User: A phenylalanine sits beside a leucine in a loop of my target, a thioredoxin-dependent peroxiredoxin from Tremellomycetes. How does this minibinder meet that surface?

Target: MTHPLIGKPAPQLELPSVPDGGPYKLPIGEKPIALFFFPKAGSKGCTMEACSFRDAQNENVTFKRHPGLTVVGISSDSTEKQQIFADQHSLPYPLISDVDSKAREAYQVDKAFLGLSQGRSTFFIDSKGTIKGVCDKMLDYSAHVKFVEKMLIEIE

Starting binder: QTESELFDEAEKEMIELMLLIMERVPPEKREKVVDEIIDYYADYFHNGEPLYISDVEDIIDKYAEDQ

The predicted pose of the binder on its target:
């Protein structure tokens, strides 16, 4: 199943974030962006996923070849919960607080498991602002970092 | 069998479990049951813990007759 936004302009977002405080505007059209939607700050899966992106920025050769890549996490948690989550795991990238699900709606991130779980989706947006791919794996948390690695290789 | 194929199969199994959860668990507790099962699968796939179907059934049963 192909996500309907692949090949289309990425929707612009300007929403509360941490640690910058106040609205964070995605650098669409300026830099490649790995935007990962996660269901809930502090769960095991979201922790593993967020830490895998942190570790990839520090250690993955492909990520290090693309220092302009902007990694951004997003969930419906409050900025207070996002800041605690980021501090606990030393996350070096911004977390957007989508409490009203406006970003999930704009990016068409559907609920998973017959509506009983928030979706887990990673979008790769190229430097022209085009969504080049989407990873929707709910249980394979490492697949999201591998997906971004693949996307980075494809734009080289 | 590859790791990716194991995850794909597990996601299909989760759909079957959702149907069971909707049959046996009150609506207000369903997301909590799903969260616990997802975390259980995380321990299986990422931490090398064995997966026992009876553990999944125990998670469901914990919430099923709370009414």
């Amino acid at each position: 199943m192909t996500h309907p936004l692949i090949g289309k302009p990425a929707p612009q977002l300007e929403l509360p974030s941490v640690p910058d405080g106040g609205p964070y505007k995605l650098p669409i059209g300026e830099k490649p962006i790995a935007l990962f939607f996660f269901p809930k700050a502090g769960s095991k899966g979201c922790t593993m996923e967020a830490c895998s992106f942190r570790d990839a920025q520090n250690e993955n050769v492909t990520f290090k070849r693309h220092p302009g890549l902007t990694v951004v996490g997003i969930s419906s948690d409050s900025t207070e919960k996002q800041q605690i989550f980021a501090d606990q795991h030393s996350l070096p990238y911004p977390l957007i607080s989508d409490v009203d699900s406006k970003a999930r709606e704009a990016y068409q991130v559907d609920k998973a498991f017959l509506g009983l779980s928030q979706g887990r989706s990673t979008f790769f947006i190229d430097s022209k602002g085009t969504i080049k791919g989407v990873c929707d794996k709910m249980l394979d948390y490492s697949a999201h970092v591998k997906f971004v690695e693949k996307m980075l290789i494809e734009i080289e | 069998q590859t790791e990716s194929e194991l995850f794909d199969e597990a996601e299909k199994e989760m759909i079957e479990l959702m149907l069971l959860i909707m049959e046996r668990v009150p609506p207000e507790k369903r997301e909590k049951v799903v969260d616990e099962i997802i975390d259980y699968y995380a321990d299986y796939f990422h931490n090398g813990e064995p997966l026992y179907i009876s553990d999944v059934e125990d998670i469901i049963d914990k919430y099923a007759e709370d009414q």

Reply: Its first two helices lie against target F113, L114, L116 and L139, with salt bridges to target K40, K44 and K137. All structures and binding outcomes here are computed predictions, not measurements. Each round makes swaps in the incumbent, the best binder so far.

User: The first round is I21→L + V34→L + D39→E. I21 grazes target L116, V34 rests on it, and D39 meets target K44. Does the variant outperform the start?

Reply: No, it is predicted to underperform badly, so the start stays. No reliable complex emerges. Longer side chains at 34 and 39 may crowd the target.

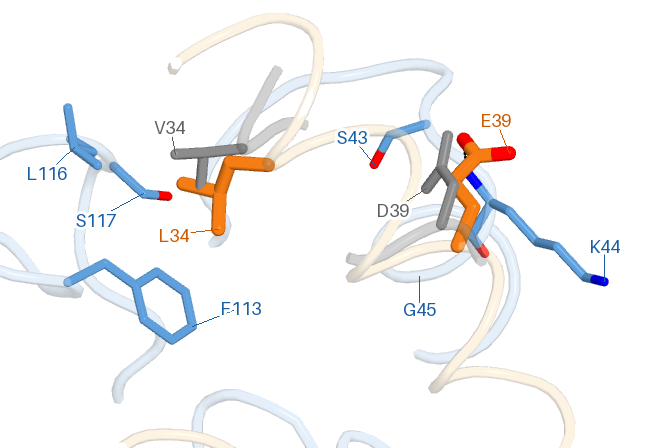
D39→E and V34→L near target K44 and L116, with old side chains gray, new ones orange and target residues blue. Here and below, any dashes link polar atoms that lie close in one sampled model; the text goes by what most predictions agree on, which may be fewer bonds.

User: In M18→A + E31→K + I38→M, M18 touches target F113, L114 and L116, E31 skims target K111 and L116, and I38 contacts target F113 and L139. Stronger or weaker?

Reply: Stronger, by prediction, and it becomes the incumbent. A18 keeps target F113 and L114, M38 adds target M138, and K31 meets target L116, though near the like-charged K111. Binder I21 and Y41 also gain contacts, while I15 and H46 each lose one. Shrinking position 18 may let the helices settle differently.

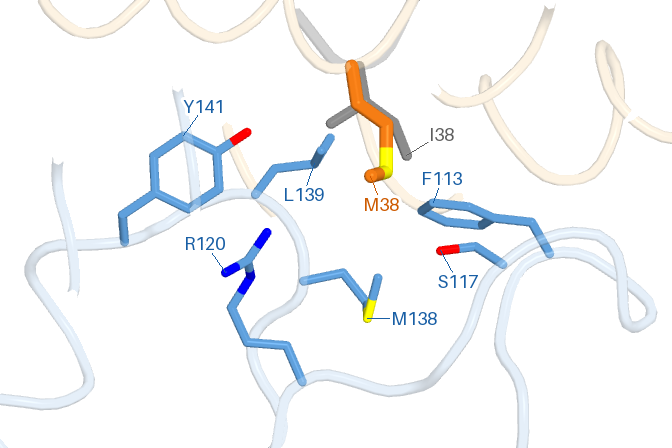
I38→M among target F113, M138 and L139.

User: Does F7→Y + I21→E + D35→M help or hurt? F7 lies on target L139 and D140, I21 on target L116, and D35 pairs with target K40.

Reply: It hurts greatly in the model. Y7 and E21 hold no lasting contact, and M35 touches target K40 without a salt bridge. Losing that pair and putting charge beside a leucine probably both cost.

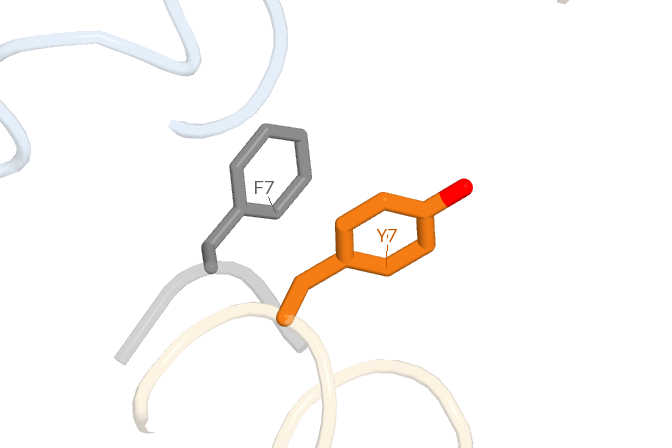
F7→Y, with the old binder laid onto the new pose.

User: Is L20→I + M22→K + F45→L favourable? Of these, only M22 has steady contacts, with target L114 and L116.

Reply: Yes, it is predicted to be favourable, and all three carry forward. K22 keeps both leucines and hydrogen-bonds to the target L114 backbone. L45 replaces binder Y41 against target L139, whose backbone regains a bond from binder H46. Lysine plausibly suits this loop by offering a greasy stem and a polar tip.

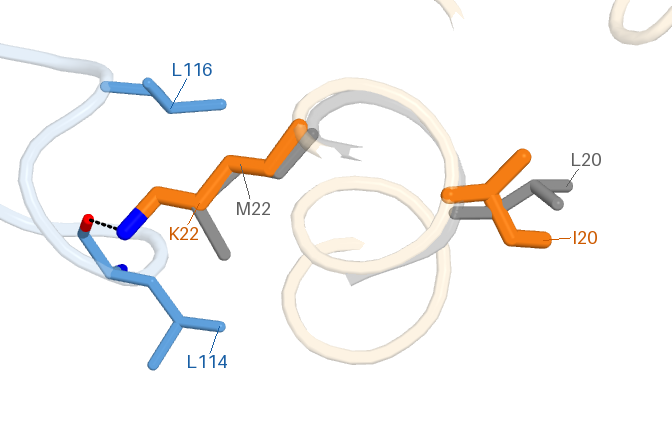
M22→K and L20→I, with target L114 and L116.

User: Next is F7→L + D35→L + N47→H. F7 touches target D140, D35 bridges to target K40, and N47 brushes target M48. Does it outperform the incumbent?

Reply: No, it is computed to fall far short, without a dependable placement. Leucine cannot pair with a lysine's charge, which may contribute.

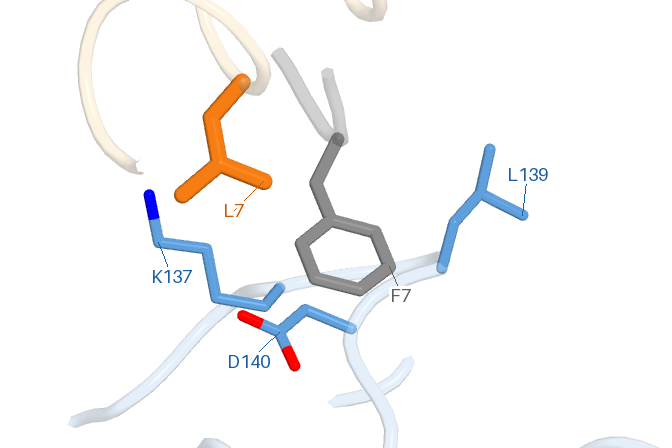
F7→L laid onto the earlier pose, near target L139 and D140.

User: With M14→F + A18→I + L45→I, M14 contacts target F113, A18 target F113 and L114, and L45 target L139. A stronger or weaker candidate?

Reply: Much weaker, the prediction suggests, and the new contacts are uncertain. All three stay hydrophobic, so shape is the likelier problem: a ring and branched side chains may fit poorly here.

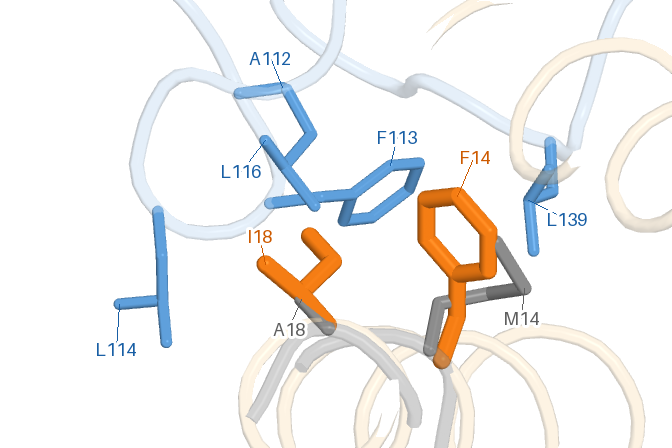
A18→I and M14→F on the earlier pose, beside target F113 and L114.

User: L19 touches target L114, K31 sits near the like charge of target K40, and A42 meets target Y141. Does L19→W + K31→E + A42→E help or hurt?

Reply: Neither; predicted binding is about the same, and the incumbent stays. W19 and E42 keep those partners, E31 pairs with target K40, and E42 bonds to the target G45 backbone. Binder D39 and D43 lose contacts with target K44, perhaps cancelling the gains.

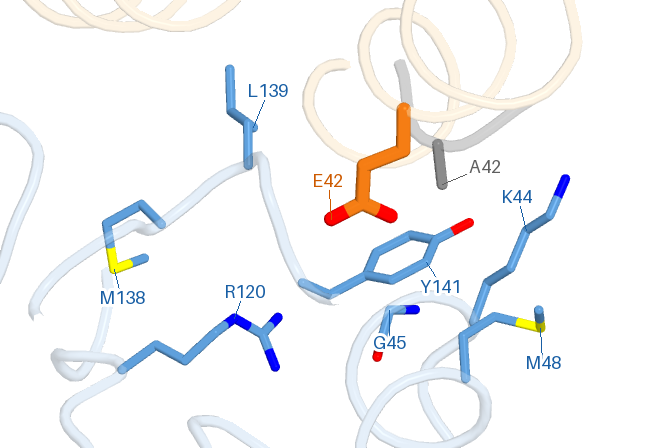
A42→E near target K44, G45 and Y141.

User: Is D8→Q + V34→W + D35→L favourable? D8 and D35 pair with target K137 and K40, and V34 lies against target L116.

Reply: No, it is modelled as highly unfavourable, with no trustworthy arrangement. Removing two salt-bridging acids while adding a bulky ring could explain that.

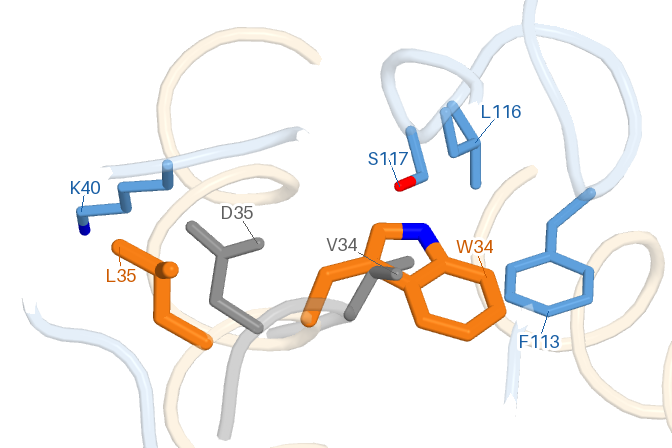
V34→W and D35→L on the earlier pose, near target K40 and L116.

User: In E11→R + K31→L + D39→Y, E11 hydrogen-bonds to the backbone of target M138 and L139, K31 neighbours target K40, and D39 bonds to the target K44 backbone. Does this outperform the incumbent?

Reply: No, it is expected to do far worse, and its position is unresolved. A carboxylate can accept hydrogen bonds from backbone amides, a job arginine probably cannot take over.

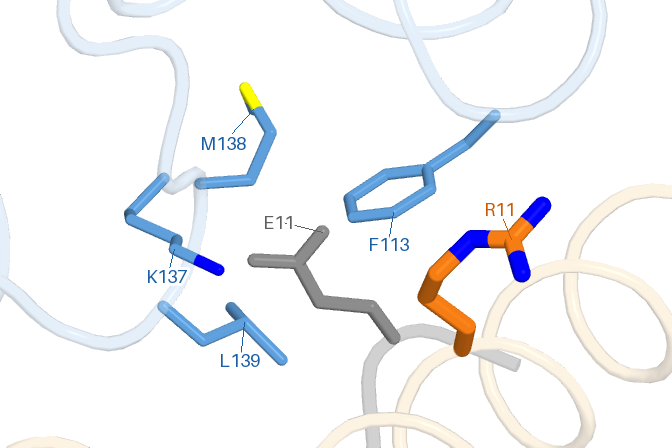
E11→R on the earlier pose, beside target M138 and L139.

User: And E11→R + V34→W + D39→W, where E11 and D39 make those backbone bonds and V34 touches target L116? Stronger or weaker?

Reply: Far weaker by prediction, again without a credible complex. The same two acids disappear, so their effects cannot be separated, and the tryptophans may add crowding.

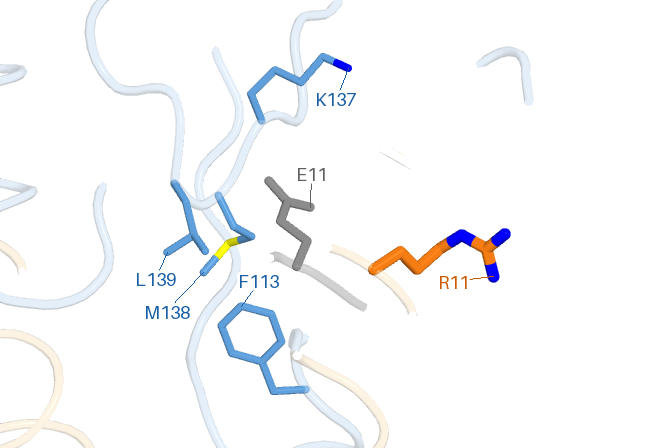
E11→R on the earlier pose, with target K137, M138 and L139.

User: Does D8→G + A18→I + D43→P help or hurt? D8 and D43 bridge to target K137 and K44, while A18 sits against target F113 and L114.

Reply: It hurts predicted binding severely, leaving no contacts to trust. Two salt bridges lose their acids, and glycine and proline may also destabilize the helices.

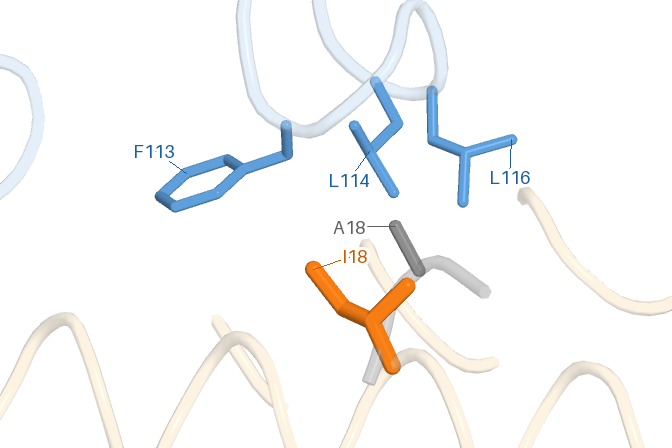
A18→I beside target F113, L114 and L116.

User: Is F7→A + E23→A + D61→S favourable? F7 touches target D140, and the others have no lasting target contact.

Reply: Yes, the model finds it favourable, making it the incumbent. A7 touches target L139 and D140, binder S4 gains a hydrogen bond to target D140, and binder A42 reaches target M48. A smaller residue may let the first helix approach, though shedding two negative charges could also matter.

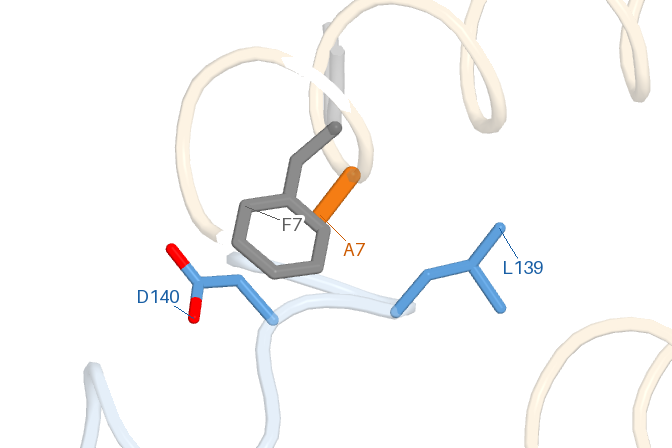
F7→A beside target L139 and D140.

User: For E11→W + R30→A + A42→Q, E11 holds the backbone of target M138 and L139, R30 lies on target L116, and A42 on target M48 and Y141. Does it outperform the incumbent?

Reply: No, it is predicted to underperform by a wide margin, with no settled geometry. Every replacement of E11 so far accompanies a large drop, suggesting its bonds matter, though it never changes alone.

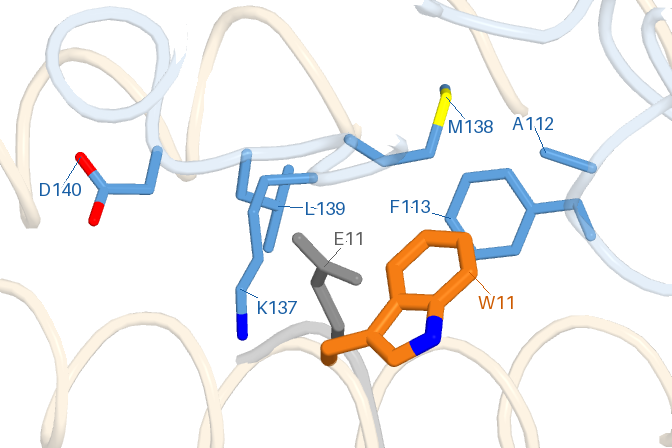
E11→W near target F113, M138 and L139.

User: Would A7→Y + L19→R + Y44→R be stronger or weaker? A7 meets target L139 and D140, L19 meets target L114, and binder Y44 has no steady partner on the target.

Reply: Much weaker, as computed. Y7 keeps both neighbours, but R19 hardly reaches target L114. Binder S4 and H46 lose their hydrogen bonds, and L45 leaves target L139. The ring may displace the helix, while arginine may cover a leucine poorly.

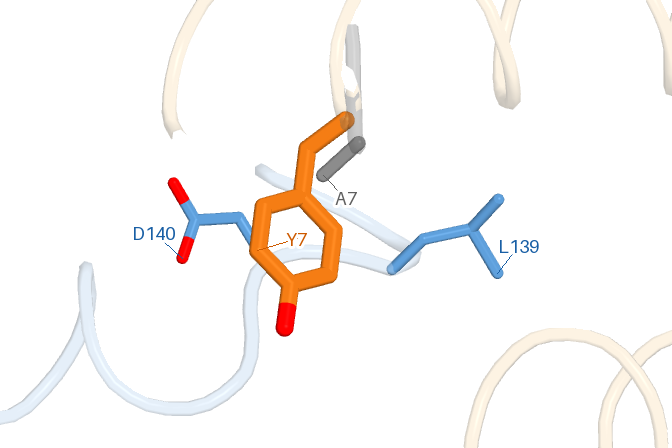
A7→Y beside target L139 and D140.

User: S4 bonds to target D140, M14 touches target F113, and K22 lies along target L114 and L116, bonding to the former's backbone. Does S4→P + M14→S + K22→D help or hurt?

Reply: It hurts heavily in the prediction, which yields no convincing fit. The likely cost is losing two hydrogen-bond donors along with nonpolar cover for the loop.

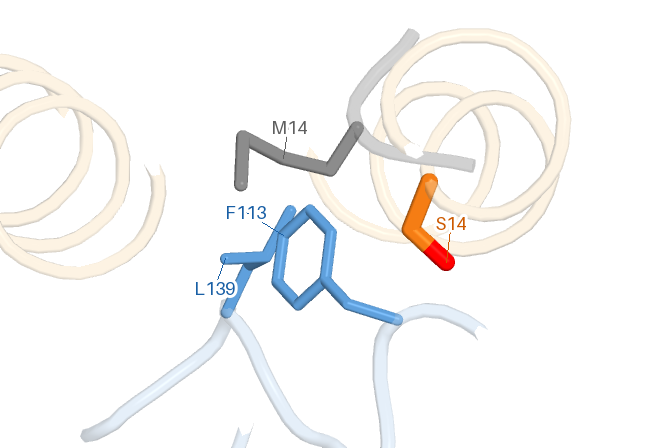
M14→S near target F113 and L139.

User: Is A7→F + K31→V + N47→W favourable? A7 contacts target L139 and D140, while K31 and N47 only skim target L116 and M48, respectively.

Reply: No, it is predicted to be unfavourable. F7 keeps both contacts, V31 stays marginal and W47 settles on target M48, but binder S4 loses its bond. That echoes tyrosine at 7 and hints that a ring interferes.

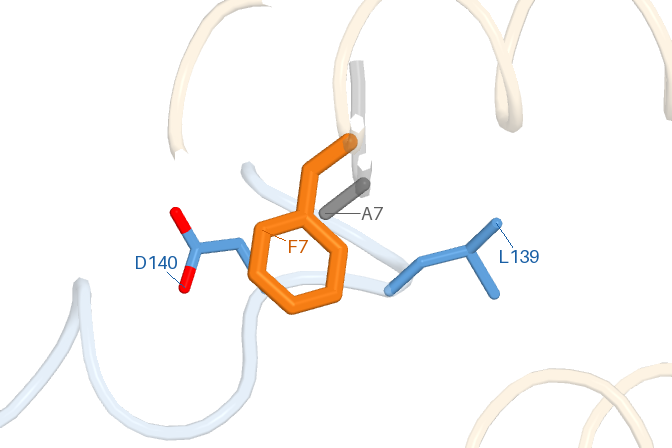
A7→F beside target L139 and D140.

User: In M14→L + K31→P + S54→A, M14 touches target F113, K31 grazes target L116, and S54 has no steady target contact. Does it outperform the incumbent?

Reply: No, it underperforms in the model. L14 adds target L139 and more binder residues reach target F113, while P31 and A54 hold no contact. Binder H46 loses target Y141 and its bond to target L139. Proline may distort the second helix, outweighing the extra packing.

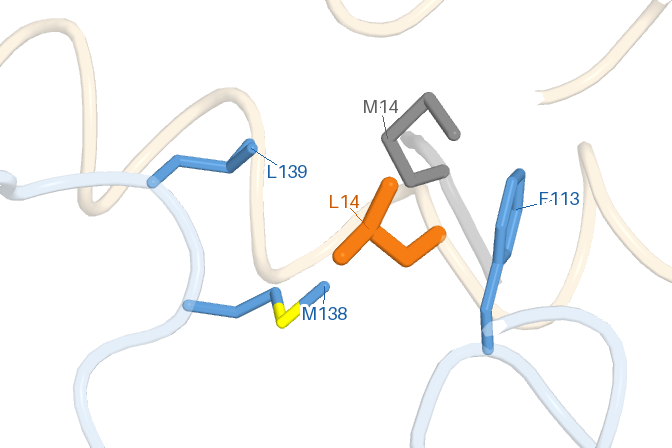
M14→L among target F113, M138 and L139.

User: Which design comes out best, and what does this target want?

Reply: The best, predicted to bind far better than the start, carries M18→A + E31→K + I38→M, then L20→I + M22→K + F45→L, then F7→A + E23→A + D61→S.

Final binder: QTESELADEAEKEMIELALIIKARVPPEKRKKVVDEIMDYYADYLHNGEPLYISDVEDIISKYAEDQ

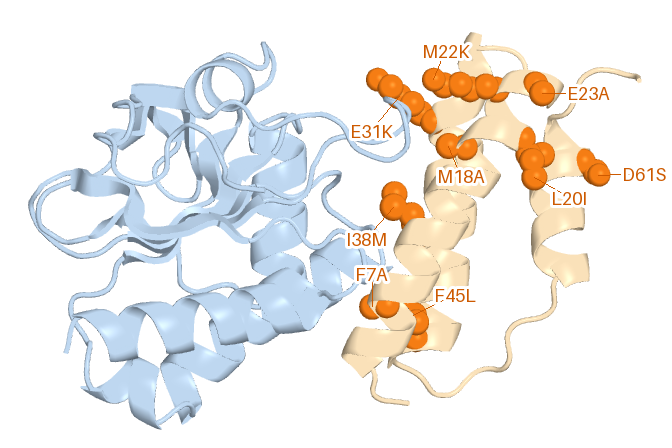
The final complex, with the target pale blue, the binder pale orange and changed side chains as orange spheres.

The predictions favor a nonpolar face of modest bulk: binder M14, I15, A18, L19, I21, V34 and M38 over target F113, L114 and L116, with L45 on target L139 and A42 by target M48 and Y141. They prefer a small residue at binder position 7.

Around that face, they favor binder acids at 8, 35 and 43 opposite target K137, K40 and K44, backbone hydrogen bonds made by binder E11, K22, D39 and H46, and binder S4 bonding to target D140.

They disfavor losing binder E11 or D35, enlarging V34, isoleucine at 18, rings at 7 and prolines in the contacting helices. Because the swaps always come in groups, each single-position preference remains an inference.